# Fitting a minibinder to a Frankia AbiEii toxin

How can a small helical protein cover exposed tryptophans and aliphatic side chains while also satisfying the charged groups among them? That was the problem posed by this site on the nucleotidyl transferase AbiEii toxin, from a type IV toxin–antitoxin system of Frankia.

Target sequence: MTAKPPPIHQRLARIGLQVGGPYGFALAGGHAVAAHGILQRPSEDVDLFADWDQRADFPAAVDAVIAASRADGLEVETELRTELIARLHITEPDNSDEVHRVELVANWRIEPPVQMDIGPVLHLDDVMAGKADALCNRAAARDFLDLDAAISSGRYTLDRLC

Starting 74-residue minibinder: SSLKFLVPIFSNRVINFLKDGGDVEKFKEFVEEVMEEVKGNPKLYKDFKDIVEALEKLTENKELKAFLKEILAQ

Modelled complex:
């Protein structure tokens, strides 16, 4: 299976990244891993991370994404919403059986995002930090070994964190 | 250099804990381990405490909130 996201995920990401620019939104999660060309895997969610330093404005950013999605003709329901996290369930009116999850998170980052065709994408170092945490938290050893080869290079190991 | 990755890893752990929950005792141990690693670096320690402060404000678990307040007092 190719790393290219489904058309609906591309649509959702473009909406969020366009209105999220003032808040530092960048594509994150599995689609960001694929955008960097590191790993081919399906992703069920669209993950957009906002700049931690602008987290006071995160609620307004969530409102902007919801409004833009609705203006584009999508149905939006909010499953979870805090000052740092929002989880949206989005459906297309003519395909309402398929619910798409969009997660918005204000998160701390090492590096500024990288500009790609879809818009800002979370820097590889920050993508890998998220993967490293998932490995420690989920005990998915295969994923940790792959990431350790890429980011730890003998100066840093996740053993001290798990 | 390797310490700079520890803060974003910590940030991701906090976010995932807020989303999905988890073992509170393991999480508290992780917070203490991160603190020990970064406390010698003033910038990283500040970033760590900013993240802890955000978690302290958002969590409804009273035991965790009290623990995080102790971390912030250091």
């Amino acid at each position: 299976m190719t790393a290219k996201p489904p058309p609906i995920h591309q649509r959702l990401a473009r909406i969020g990244l366009q209105v999220g620019g003032p808040y530092g939104f960048a594509l994150a999660g599995g689609h960001a891993v694929a955008a960097h060309g590191i790993l081919q895997r399906p992703s069920e969610d669209v993950d957009l991370f906002a700049d931690w330093d602008q987290r006071a404005d995160f609620p307004a950013a969530v409102d902007a994404v919801i409004a833009a999605s609705r203006a584009d003709g999508l149905e939006v329901e909010t499953e979870l919403r805090t000052e740092l996290i929002a989880r949206l369930h989005i459906t297309e009116p003519d395909n309402s059986d398929e619910v798409h999850r969009v997660e918005l998170v204000a998160n701390w980052r090492i590096e500024p995002p990288v500009q790609m065709d879809i818009g800002p994408v979370l820097h590889l170092d920050d993508v890998m930090a998220g993967k490293a945490d998932a490995l420690c938290n989920r005990a998915a050893a295969r994923d940790f070994l792959d990431l350790d080869a890429a980011i730890s290079s003998g100066r840093y190991t996740l053993d001290r964190l798990c | 250099s390797s310490l700079k990755f520890l803060v974003p890893i910590f940030s991701n752990r906090v976010i995932n804990f807020l989303k999905d929950g988890g073992d509170v005792e393991k999480f508290k141990e992780f917070v203490e381990e991160v603190m020990e690693e970064v406390k010698g670096n003033p910038k990283l320690y500040k970033d760590f405490k900013d993240i802890v402060e955000a978690l302290e404000k958002l969590t409804e678990n009273k035991e965790l909130k009290a623990f995080l307040k102790e971390i912030l007092a250091q």

Every structure and every effect on binding described here was computed rather than measured.

At the start, the binder's first helix ran across target W108, I110, A129 and D133, and its third helix met target W52, W108 and L84. Each mutant was made from the best binder so far, called the baseline.

## 1. I9V and K19V

Together, I9V and K19V left predicted binding about the same. Valine 9 kept target A129 and D133 but no longer reached A132. Valine 19 stayed against target I85 and gave up lysine's salt bridge to E103. Neither replacement was adopted from this mutant.

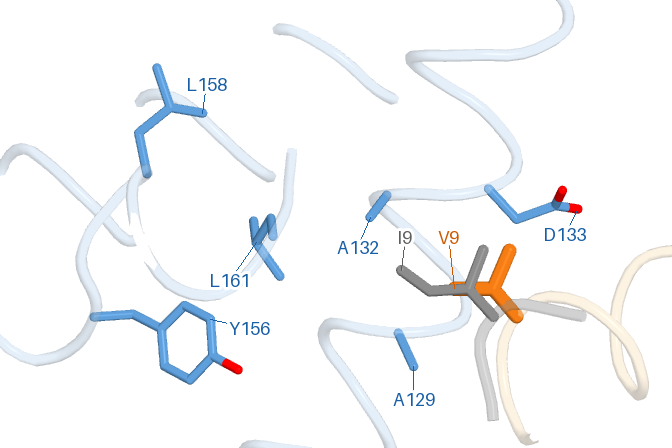
I9V near target A129, A132 and D133, with the old side chain gray, the new one orange and target residues blue. Here and below, any dashes link polar atoms that lie close in one sampled model; the text follows the consensus of the predictions, so the two can differ.

## 2. S2P and I9V

The mutant carrying S2P and I9V was predicted to bind more tightly and became the baseline. Neither serine nor proline at position 2 held a steady contact, and valine 9 again lost target A132, so the contacts did not explain the gain. Proline may have steadied the start of the helix, but neither replacement was tested alone.

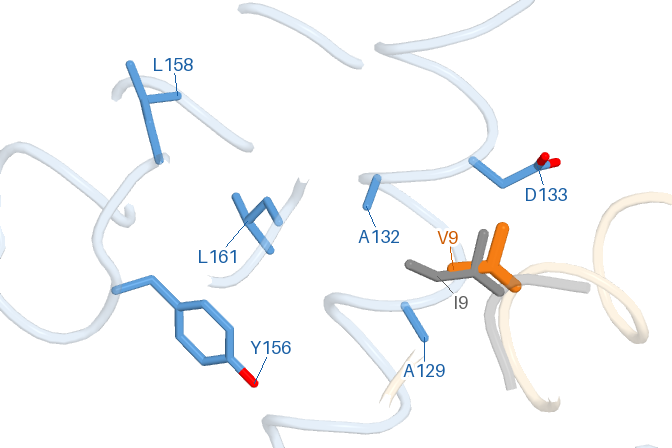
I9V beside target A129, A132 and D133.

## 3. A54G

With A54G, computed binding went down, so alanine stayed. Its methyl group had rested on target W52, whereas glycine only grazed L84. Losing that methyl and loosening the helix probably outweighed gains elsewhere, including a salt bridge from binder D50 to target R55.

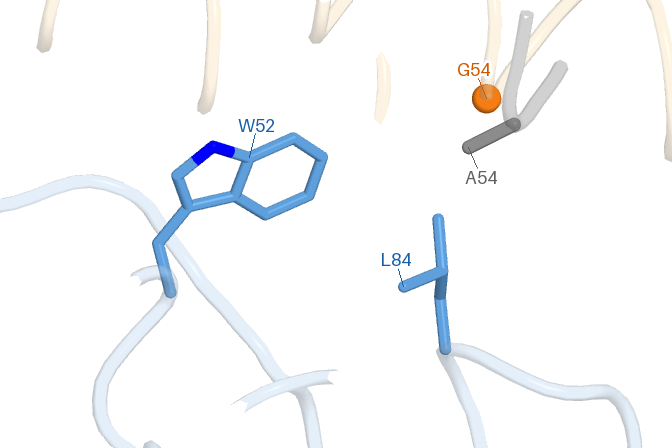
A54G with target W52 and L84.

## 4. R13N

The predicted effect of R13N was negative, and it was discarded. Arginine had lain against target D133 and N137, forming a salt bridge with the aspartate. Asparagine hydrogen-bonded to D133 but missed N137, suggesting that a short, neutral side chain was a poor substitute for a long cation.

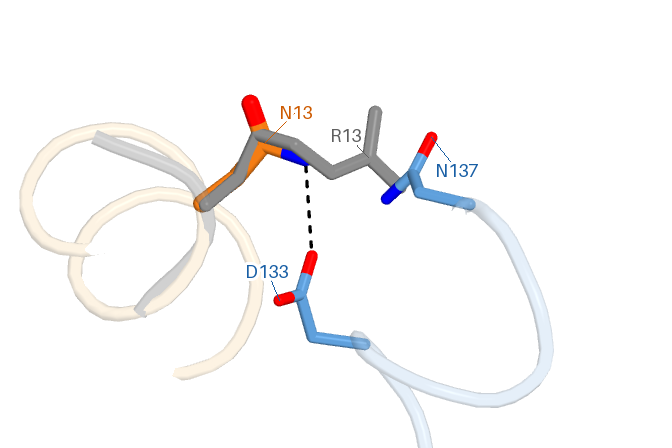
R13N with target D133 and N137.

## 5. F5K and L58R

Combining F5K with L58R sent computed binding sharply down, and the baseline stood. Binder F5 had nestled among target I110, D125, A129 and Y156, while binder L58 met target E83 and L84. The mutant could not be placed reliably on the target. Putting charges on largely nonpolar contacts was a plausible cause, though the blame could not be divided.

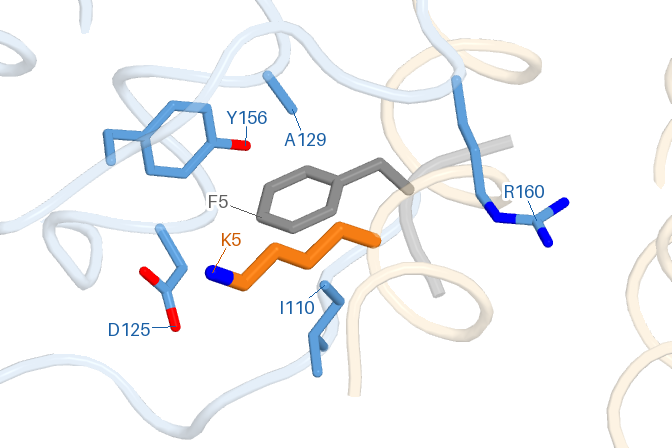
F5K with target I110, D125, A129 and Y156.

## 6. R13K

R13K made little difference to predicted binding, and arginine was retained. Lysine lost target N137 but preserved the salt bridge to D133, while neighboring contacts shifted. Set beside the asparagine result, this pointed to positive charge as the useful feature at position 13.

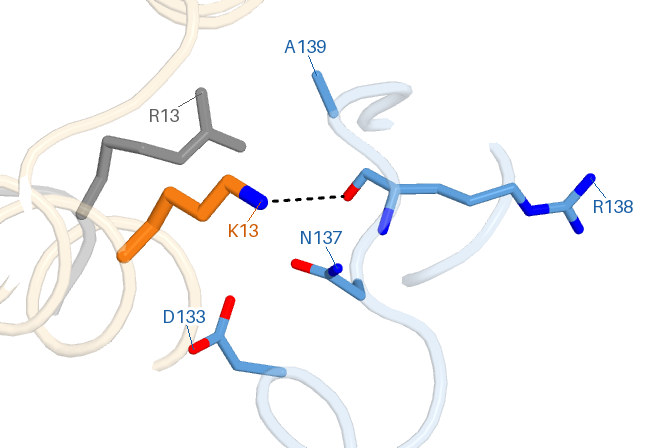
R13K near target D133 and N137.

## 7. K19L

Computed binding held level with K19L, which was not kept. Leucine touched target I85 and E103 but could not form lysine's salt bridge. That bridge appeared dispensable, although a new one between binder D20 and target R87 may have compensated.

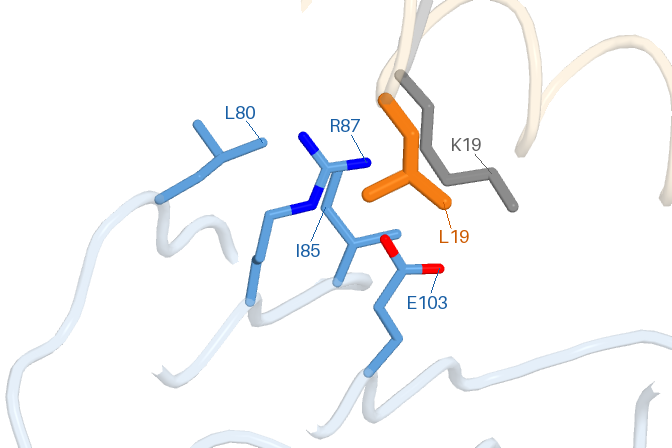
K19L among target I85, R87 and E103.

## 8. D50S

D50S had a positive predicted effect and entered the baseline. Aspartate had only brushed target W52 and R55, whereas serine made a hydrogen bond to W52. A small, neutral hydroxyl probably suited the edge of this tryptophan better than a carboxylate, which is costly to strip of water.

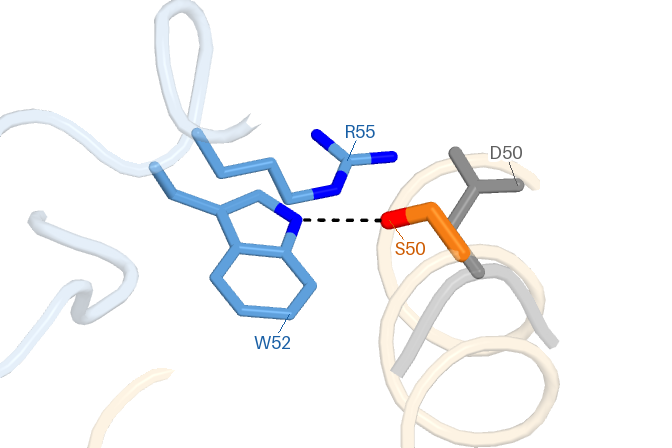
D50S beside target W52 and R55.

## 9. M35Q

The M35Q mutant was predicted to bind more weakly and was dropped. Neither residue made a steady target contact, so the interface offered no explanation. Methionine in the second helix may have supported the binder's own fold.

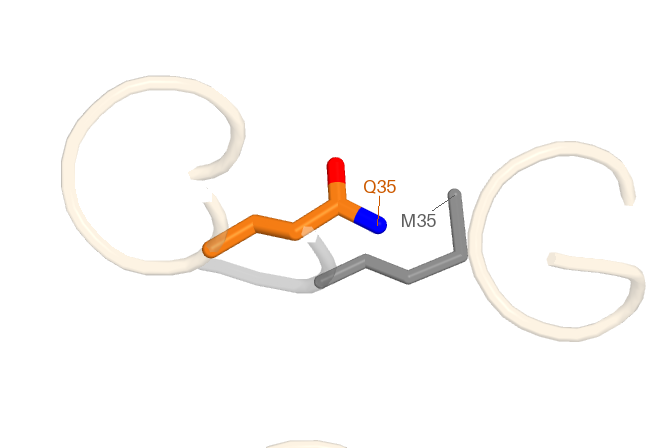
M35Q, with no target residue near enough to be drawn.

## 10. L58Q

L58Q lowered computed binding, and leucine remained. Glutamine still touched target L84 and even added a hydrogen bond to T82. Apparently that bond did not repay the loss of a nonpolar pairing between two leucines.

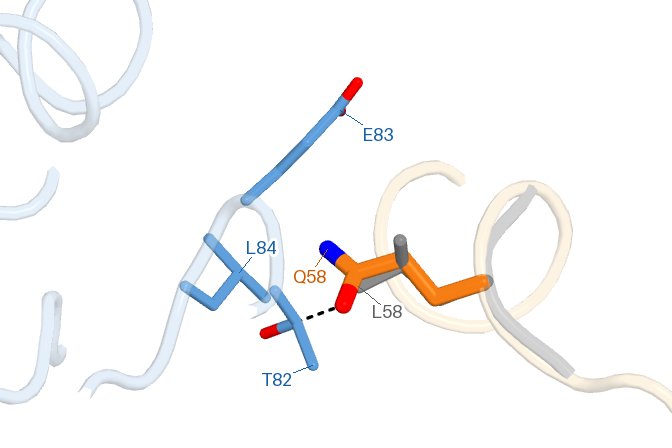
L58Q near target T82, E83 and L84.

## 11. N12Y and A54Y

With N12Y and A54Y, the binder was predicted to bind far more weakly, and both were rejected. Tyrosine 12 traded a hydrogen bond to target N107 for one to the backbone of D126, and also reached F49 and A129. Tyrosine 54 extended beyond target W52 to R55 and L84. Despite the added contacts, one or both rings may have been too bulky for the helices to seat properly.

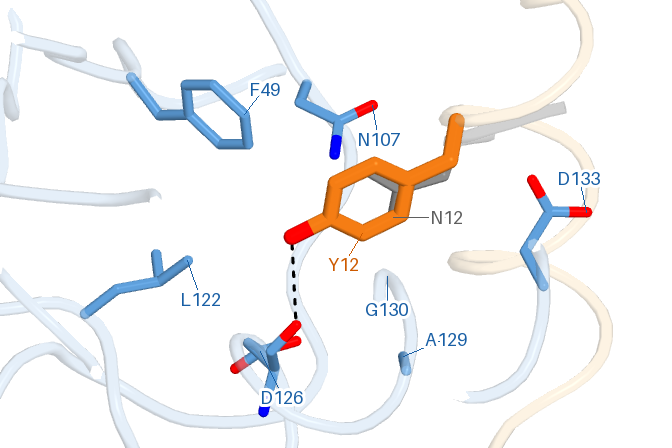
N12Y among target F49, N107, D126, A129, G130 and D133.

## 12. P8A

P8A raised computed binding by a large margin and was carried forward. Alanine kept proline's contacts with target W108 and I110 but lost A129. Nearby, binder P2, K4 and F5 gained target L145, W108 and F144, respectively, although F5 left target Y156 and binder N12 lost its hydrogen bond to target N107. Proline lacks the backbone hydrogen that a regular helix needs, so alanine may have let the first helix settle more favorably.

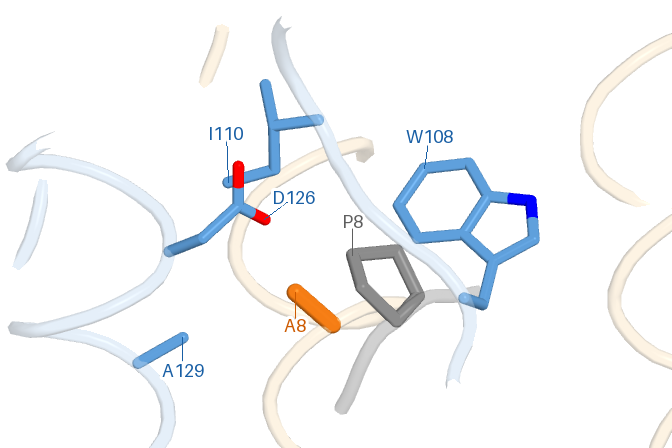
P8A with target W108, I110 and A129.

## 13. S1A and L3E

The predicted effect of S1A with L3E was neutral, leaving the baseline unchanged. Before and after, position 1 only skimmed target D148, and position 3 target L145. Such marginal contact probably explained the tolerance, even of a new charge.

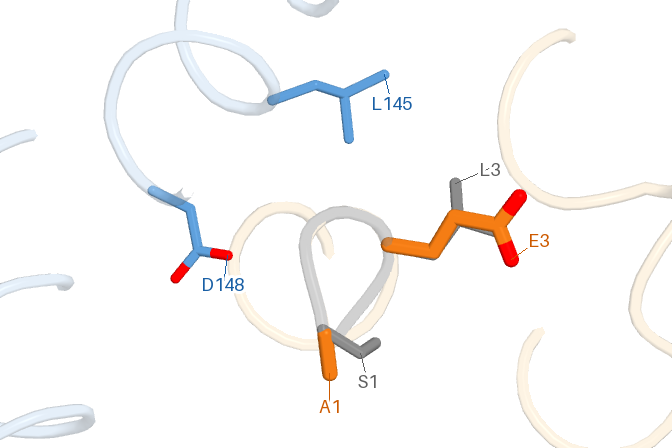
S1A and L3E near target L145 and D148.

## 14. L3I and E37A

Pairing L3I with E37A scarcely moved computed binding, and neither was adopted. Isoleucine, like leucine, hardly reached target L145. Alanine 37 lost glutamate's salt bridge to target R142 and its contact with L145, while binder R13 gained a hydrogen bond to the backbone of target C136.

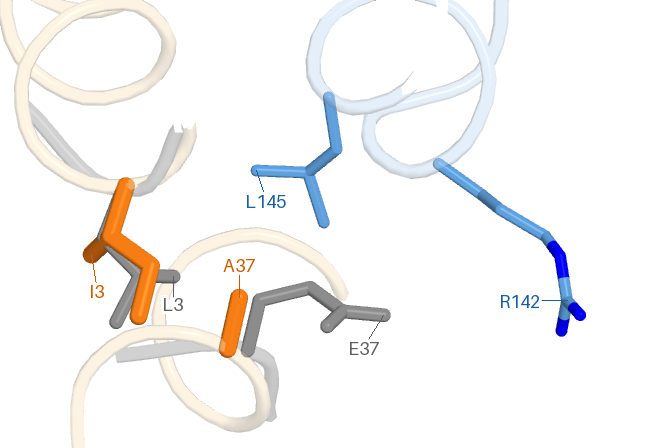
E37A and L3I near target R142 and L145.

## 15. E37A

On its own, E37A was predicted to bind about as well as the baseline, which stayed in place. The contacts with target R142 and L145 again disappeared. The salt bridge seemed to contribute little, perhaps because water competed well for both charges.

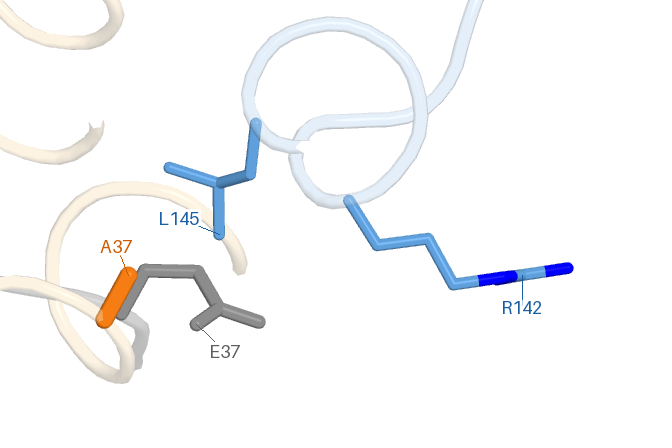
E37A with target R142 and L145.

## 16. F30V and E37D

F30V and E37D together produced no appreciable change in predicted binding and were not retained. Valine lost phenylalanine's contacts with target A141 and F144. Aspartate lost target R142 and L145, merely grazing A141. The first helix also shed contacts with target F144 and L145, suggesting that this patch was secondary.

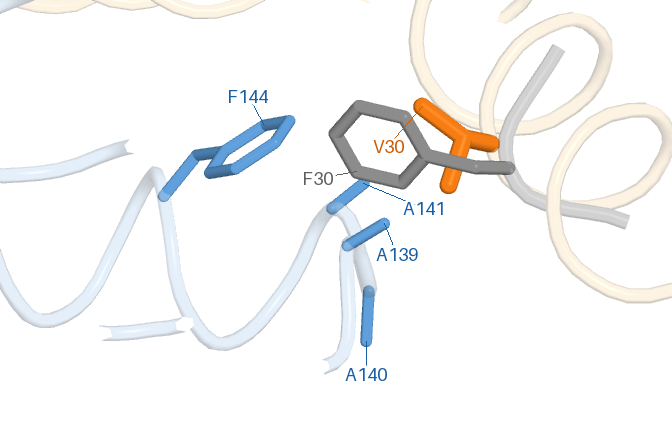
F30V near target A140, A141 and F144.

## The resulting design

The best design was mutant 12, which carried S2P, P8A, I9V and D50S and was predicted to bind far more tightly than the start.

Final sequence: SPLKFLVAVFSNRVINFLKDGGDVEKFKEFVEEVMEEVKGNPKLYKDFKSIVEALEKLTENKELKAFLKEILAQ

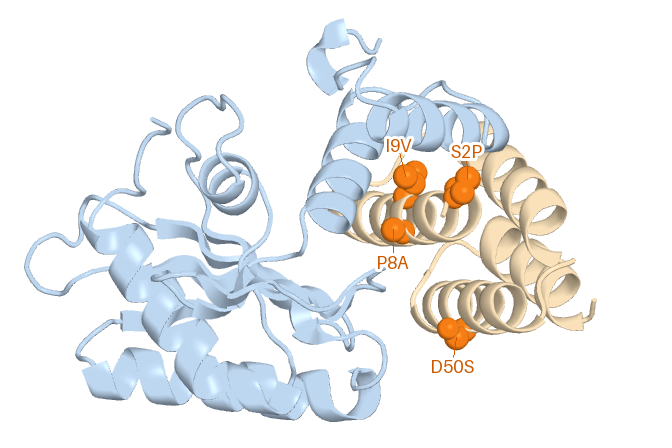
The final complex, with the target pale blue, the binder pale orange and side chains that differ from the start as orange spheres.

## What this target wanted

The predictions favored a first helix lying along target W108, I110 and A129, with alanine rather than proline at binder position 8 and a cation, arginine or lysine, at 13 facing target D133. Binder F5 and V9 supplied nonpolar packing there. Binder S11, I15 and N16 also lined the interface but were never varied.

On the third helix, the predictions favored serine at 50 and alanine at 54 against target W52, and leucine at 58 against target L84. The salt bridges from binder positions 19 and 37 appeared optional.

The predictions disfavored asparagine at 13, glycine at 54, and glutamine at 58 or even at 35, away from the interface. The largest predicted losses came from paired positive charges at 5 and 58 and paired tyrosines at 12 and 54.